Engineer: A histidine on a loop, flanked by proline and methionine, marks this site on an oomycete dynein light chain roadblock. The target sequence is: MSEVEETLERIKNHKGVEGYVIADKNGAVLRRHPHMDPANAERYSTYMKELTTKARGVVRDLNPKNDLQYLRIRLKKFEILVAHEKEFLVIVIQKWSPTAA

The starting antibody Fv is: VH: QVQLQQSGPGLVKPSQTLSLTCGISGDSIKVENTTLNWLRQSPSRGLEWLGRTNAFLEGLNDYAVSMKSRITINPDTSRNQFSLQLNSVTPEDTAVYYCARYWHEDKDGSEKLVAVWGRGTLVTVSS VL: QSVLTQPPSASGTPGQRVTISCSGSSSNPNLYLLNWYQQVPGKPPKLLIYYGDQRESGVSDRFSGSKSGTSASLAISGLQSEDEADYYCEALLLGPFEYVFGGGTKLTVL

Co-folded model of the target and the binder:
């Protein structure tokens, strides 16, 4: 089982996952959730790569002995988790609500 | 067979909100691998993509840069419809407006795309 | 004008092969997820070719697409009178994200 398939299996086991993208170090999309078409997956890969690159720089500037582990971005209905796992950029979109009905 | 039926007024006054609705028959709007799009066409600007939504990722829409401040696209799964709201219209917004459903399939490493467009609605923005 | 440049017109006689080009600009050179559409007067655009060279279901094999770097082409072989229409390319821009269309090419069958 490839490292990409292992990562995908872990993502599929999380509750509330409604989207995901797995991209290589250059931002090229390797896997995408069926809710995300190719263009949408490319958008998230591009945007999250840019955002994590900047965030990693900030973390290192604040303390050079530190490194960014992941970003959690909370929206009105979703959270976006972004992490580098091995040589992949992993983006997960999951449902979030302060008071679920 | 999937078909799209557009509705909405054909005349809108400047500064008002243009509102259009697109109904889908033959399938649900909440289907994996689909996006729900609005576009328009005018002699001066040609074809323009305005934006899109996905019924599973409601609120995570994509909009054209020029439209972001004025546009809203919403799915309505209970009515099997999706809508366009374009605020603060001017005569430059006069166009034929189209809705379109794009369905993509990733099967065995092969990407397939199917597009179905509505017939179009002429919207004139005039005093 | 348009981010994607197409010739405004093209022509051919029945049975000929005609090509219609689509070029990105120097500032937006990539033609990502490139589509081709046919529009007959009074009707909405119809998708012919997607992702550069893939034919949509039901589209004649007389239509073919190709892409090389910053340029793409739609080819129509065995030209027929019903091919007379407007043809548009569409591509995805990355940064900022949006789809853009070419200005269109009016094909006349002589």

Analyst: Structures and binding outcomes here are all computer predictions, not measurements. HC and LC mark the antibody's heavy and light chains, each numbered sequentially, and the reference is the best design so far.

Engineer: What happens with HC Glu32Leu + HC Glu111Phe + LC Phe97Glu?

Analyst: Predicted binding is far weaker, with no reliable pose. The original residues respectively hydrogen-bond to target His35, form a salt bridge with Arg32, and rest against Ala39 and Arg43. Any of these could matter.

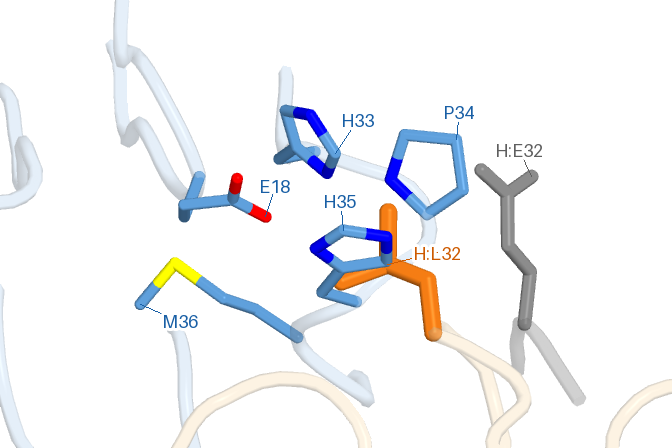
HC Glu32Leu near target Pro34 and His35, with the old side chain gray, the new orange and the target blue. These views use one predicted model apiece and draw its polar contacts as dashes; only those that persist from model to model count as bonds in the text.

Engineer: And HC Arg52Glu, in CDR-H2?

Analyst: It ranks far worse. The arginine pairs with target Asp37, so reversing its charge probably turns attraction into repulsion, though the new pose is uncertain.

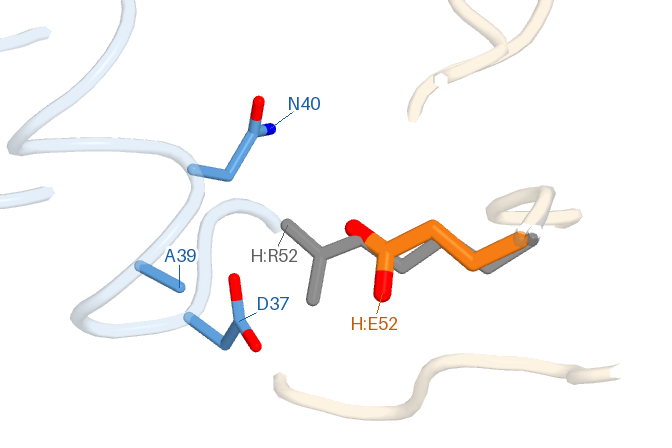
HC Arg52Glu near target Asp37 and Asn40.

Engineer: HC Glu32Ser + LC Tyr32Lys + LC Phe97Val?

Analyst: Predicted binding is about the same. Serine keeps the hydrogen bond to target His35, lysine pairs with Glu42, and valine touches Arg43 but not Ala39. The pose shifts and loses bonds to the target loop's backbone, perhaps offsetting the gains.

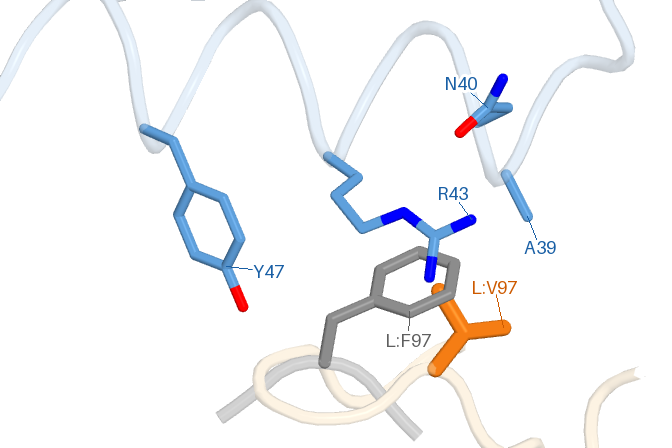
LC Phe97Val near target Ala39 and Arg43.

Engineer: How about HC Glu32Ile + HC Leu60Tyr + LC Phe97Asn?

Analyst: This mutant is expected to be a much weaker binder, and its placement is unresolved. Isoleucine's side chain cannot hydrogen-bond to target His35, tyrosine may crowd Phe78 and Ile93, and asparagine offers Ala39 and Arg43 less surface.

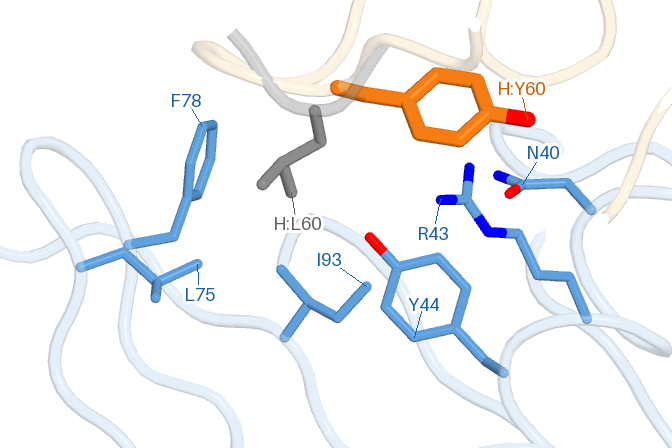
HC Leu60Tyr near target Phe78 and Ile93.

Engineer: What does HC Glu32Ile do alone?

Analyst: It ranks worse. No dependable pose emerges, but the result suggests that this CDR-H1 position needs a polar group facing target His35.

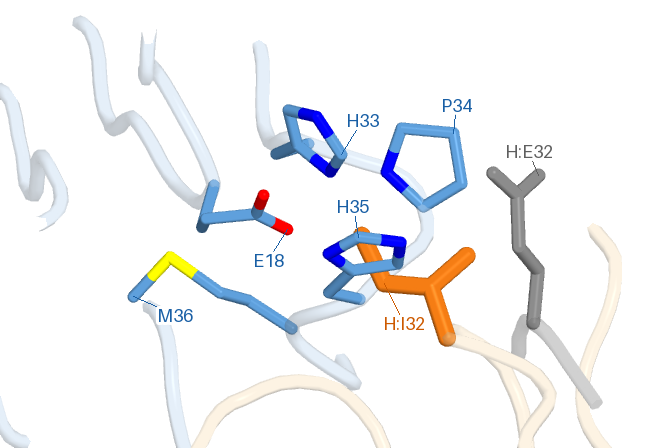
HC Glu32Ile near target Pro34 and His35.

Engineer: HC Asn33Met + HC Arg52Ser + HC Phe56Lys?

Analyst: The modelled interaction gets much weaker, leaving the pose in doubt. The original residues meet target Pro34, Asp37 and His35, respectively. Losing the Asp37 salt bridge is one plausible cause.

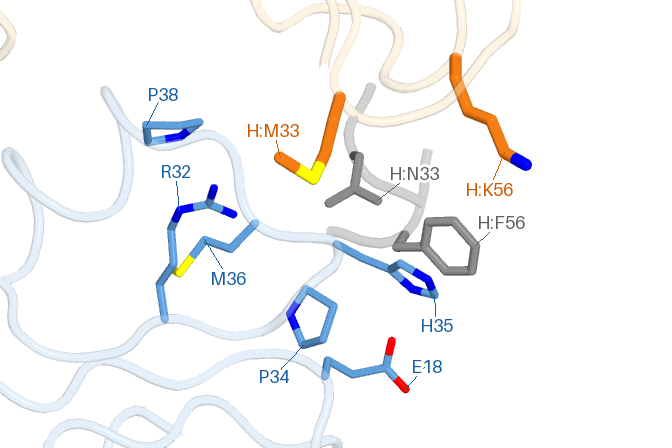
HC Asn33Met and HC Phe56Lys near target Pro34 and His35.

Engineer: And LC Leu94Phe, in CDR-L3?

Analyst: The ranking is essentially unchanged. Leucine only grazes target Glu42, whereas the larger ring lies against Glu42 and Arg43. HC His104 loses its hydrogen bond to target Arg32, possibly cancelling that gain.

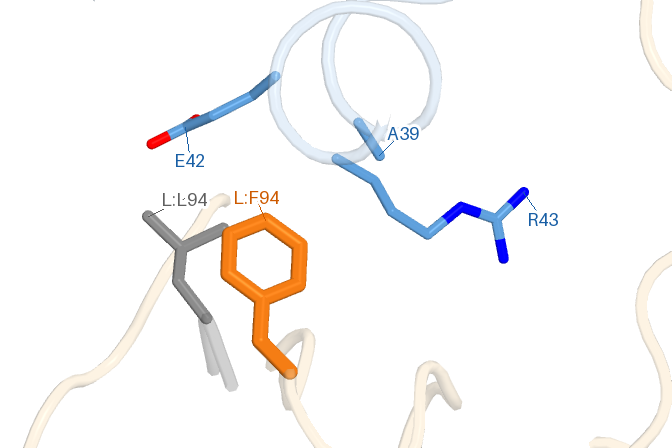
LC Leu94Phe near target Glu42 and Arg43.

Engineer: HC Asn54Thr + HC Phe56Glu + LC Leu92Asn?

Analyst: These are expected to reduce affinity sharply, and no clear pose results. The original asparagine bonds to the backbone of target His35, while phenylalanine and leucine cover His35 and Ala39. Polar replacements may serve that packing poorly.

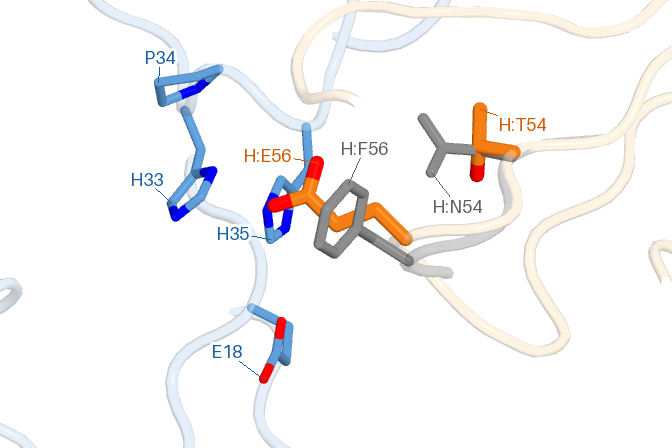
HC Phe56Glu and HC Asn54Thr near target Glu18 and His35.

Engineer: What about HC Asn33Leu + HC Phe56Leu + HC Leu60Asn?

Analyst: It ranks about level, so the start remains the reference. HC Leu33 spreads across target Pro34, His35 and Met36, while the other two positions lose steady contact, apparently an even trade.

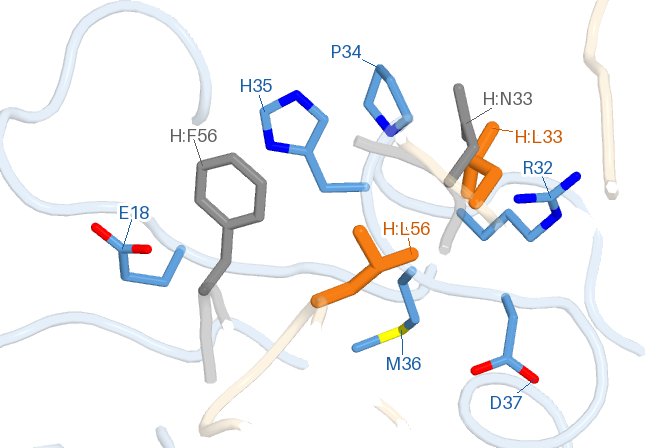
HC Asn33Leu and HC Phe56Leu near target Pro34, His35 and Met36.

Engineer: HC Glu32Thr?

Analyst: Predicted binding is far stronger, and this becomes the reference. The short, neutral threonine keeps a hydrogen bond to target His35 but leaves Pro34. HC Phe56 gains target Met36 and HC Leu57 gains target Ile93, while HC Asn33 and HC Asn54 lose their bonds to the target backbone. The shorter side chain may let CDR-H2 settle into better hydrophobic packing.

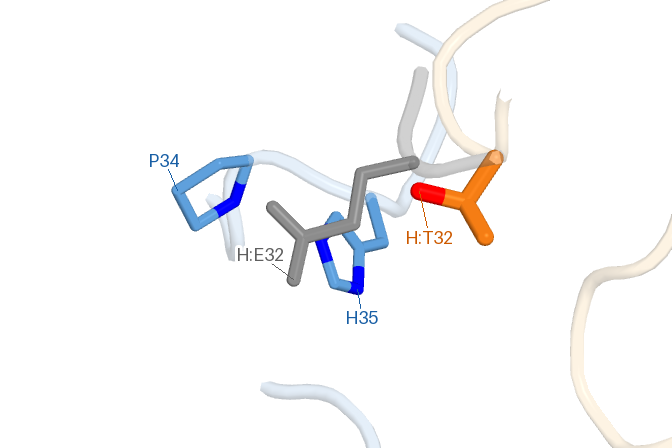
HC Glu32Thr near target Pro34 and His35.

Engineer: How does HC Asn33Ser + HC Leu60Ile + HC His104Ser fare?

Analyst: It ranks better, and all three carry forward. In CDR-H3, HC Ser104 keeps target Pro38 but gives up Asp37, while the other two positions remain marginal. HC Thr32 now bonds to the backbone of target His35, and HC Phe56 reaches target Glu18. Smaller side chains may ease the fit, but no replacement is isolated.

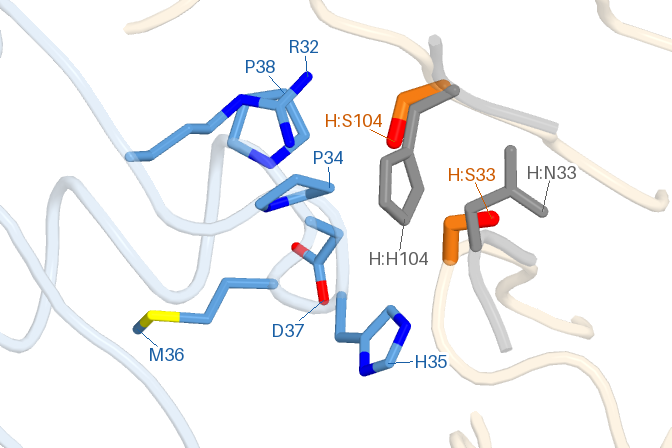
HC His104Ser and HC Asn33Ser near target Pro34, Asp37 and Pro38.

Engineer: HC Thr32Ser + HC Thr35Val + LC Asp53Asn?

Analyst: The modelled interaction gets stronger, making this the reference. The direct contacts hardly explain it: serine touches target His35 without the backbone bond, valine meets Asp37 as threonine does, and the LC position stays disengaged. The benefit may lie elsewhere, as HC Ser33 bonds to target Arg32, HC Asn54 bonds to target Asn40, and HC Phe56 trades target Glu18 for Tyr44.

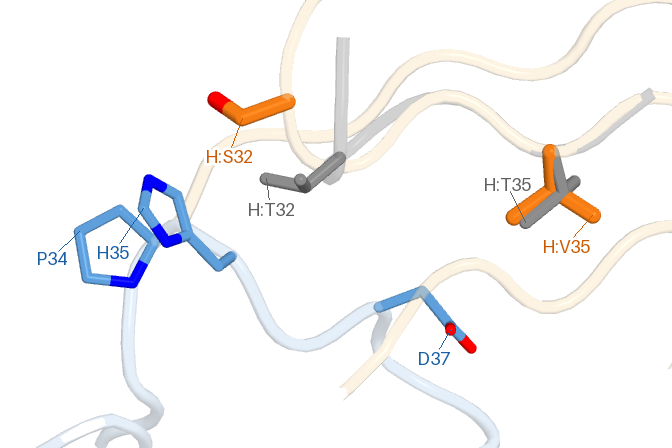
HC Thr32Ser and HC Thr35Val near target His35 and Asp37.

Engineer: And HC Ser32Thr + HC Asn54Phe + HC Asp106Ile?

Analyst: Predicted binding is much weaker, without a trustworthy pose. Phenylalanine cannot reproduce the hydrogen bond to target Asn40, nor isoleucine the one to the Arg32 backbone. Either loss could contribute.

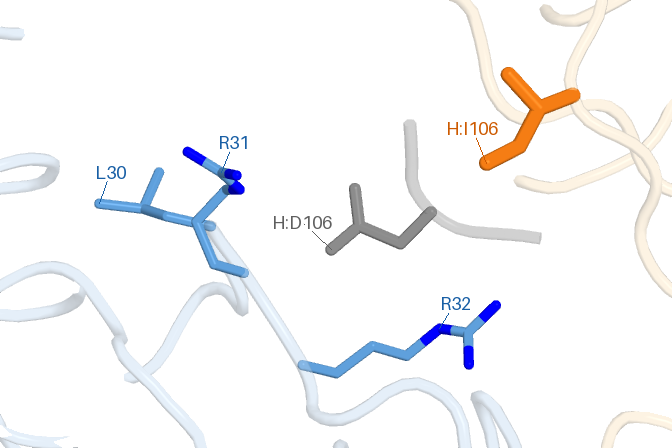
HC Asp106Ile near target Leu30, Arg31 and Arg32.

Engineer: HC Ser32Thr + HC Asp106Ile + LC Pro96Asn?

Analyst: This mutant ranks far worse. Threonine bonds to target His35 and the LC position still has no lasting contact, but isoleucine lets go of target Arg32. HC Ser33 and HC Asn54 also lose their hydrogen bonds. Removing the aspartate is the likeliest cause, though it is not isolated.

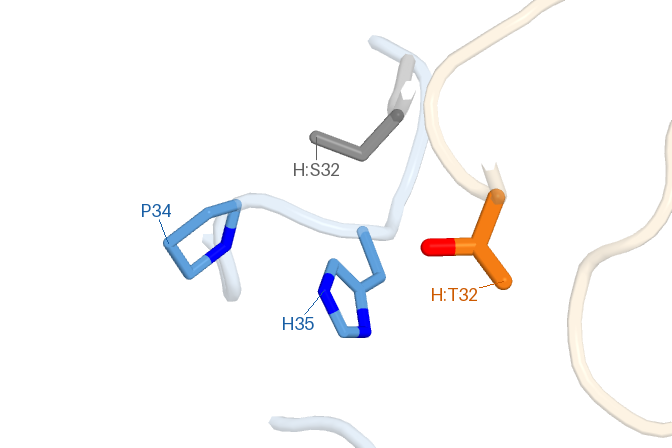
HC Ser32Thr near target Pro34 and His35.

Engineer: What of HC Arg52Ser + HC Phe56Tyr + HC Asp106Asn?

Analyst: It is expected to be a far weaker binder. Serine forfeits the salt bridge to target Asp37, and asparagine, despite resembling aspartate, loses Arg32. Tyrosine bonds to the backbone of target Glu18 but abandons Gly19, Tyr44 and Ile93. Both charge pairing and packing probably suffer.

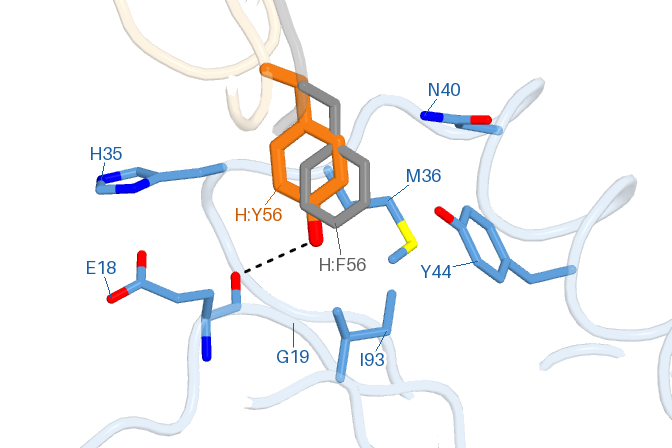
HC Phe56Tyr near target Glu18, Met36 and Tyr44.

Engineer: HC Phe56Met + LC Tyr32Leu + LC Phe97Tyr?

Analyst: The modelled interaction gets far weaker. Methionine keeps target Met36 and Tyr44 and adds Asn40, but misses Gly19, His35 and Ile93. Leucine loses the hydrogen bond to target Thr46 and only brushes Glu42. A new bond from LC Tyr97 to the backbone of target Ala39 apparently cannot compensate.

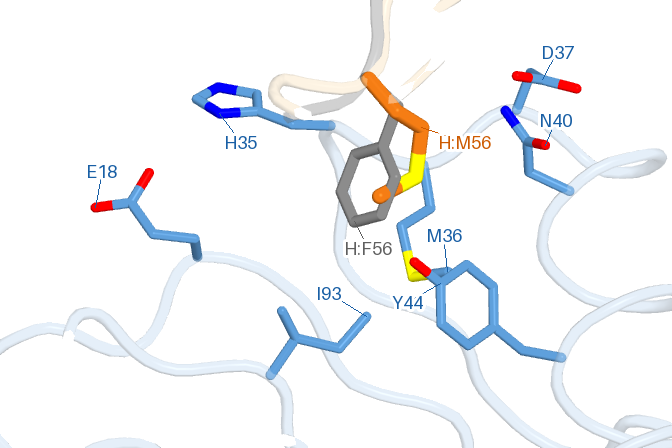
HC Phe56Met near target Met36, Asn40 and Tyr44.

Engineer: And HC Ser33Asn + HC Asp106Leu + LC Leu94Val?

Analyst: These are expected to reduce affinity. Both HC positions lose hydrogen bonds to target Arg32, although leucine still leans on it. Valine keeps target Arg43 and Thr46 and adds Tyr47, so the polar losses seem the likelier explanation.

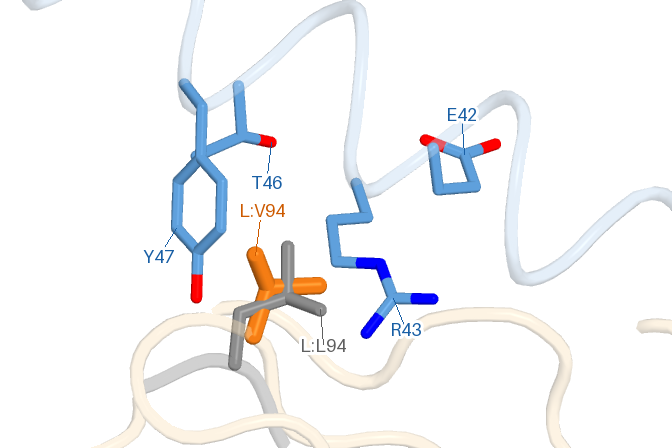
LC Leu94Val near target Arg43, Thr46 and Tyr47.

Engineer: Which design ranks best overall?

Analyst: The one carrying HC Glu32Ser + HC Asn33Ser + HC Thr35Val + HC Leu60Ile + HC His104Ser + LC Asp53Asn. Its predicted binding is far stronger than the start's, with a confidently modelled interface. Its sequence is: VH: QVQLQQSGPGLVKPSQTLSLTCGISGDSIKVSSTVLNWLRQSPSRGLEWLGRTNAFLEGINDYAVSMKSRITINPDTSRNQFSLQLNSVTPEDTAVYYCARYWSEDKDGSEKLVAVWGRGTLVTVSS VL: QSVLTQPPSASGTPGQRVTISCSGSSSNPNLYLLNWYQQVPGKPPKLLIYYGNQRESGVSDRFSGSKSGTSASLAISGLQSEDEADYYCEALLLGPFEYVFGGGTKLTVL

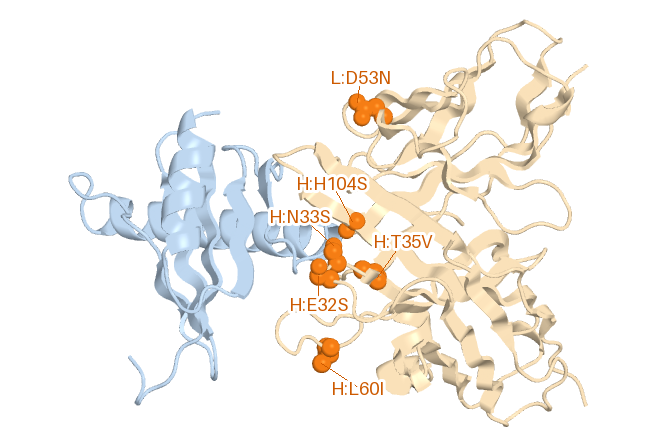
The final complex, with the target pale blue, the binder pale orange and side chains that differ from the start as orange spheres.

Engineer: So what does this target want from a binder?

Analyst: The predictions favor a small hydroxyl side chain at HC 32, beside target His35, and phenylalanine at HC 56, against target Met36, Tyr44 and Ile93, with HC Leu57 alongside. Around target Arg32 they favor a polar cluster of HC Ser33, HC Ser104, HC Asp106 and HC Glu111. HC Arg52, HC Glu58 and HC Asp62 complement the charges of target Asp37, Lys77 and Arg43, while LC Tyr32, LC Leu94 and LC Phe97 cover the target's helix.

They disfavor isoleucine at HC 32 and charge reversal at HC 52. Mutants that replace HC Asp106 or HC Phe56 in the best design also rank worse, though that evidence comes only from combined replacements.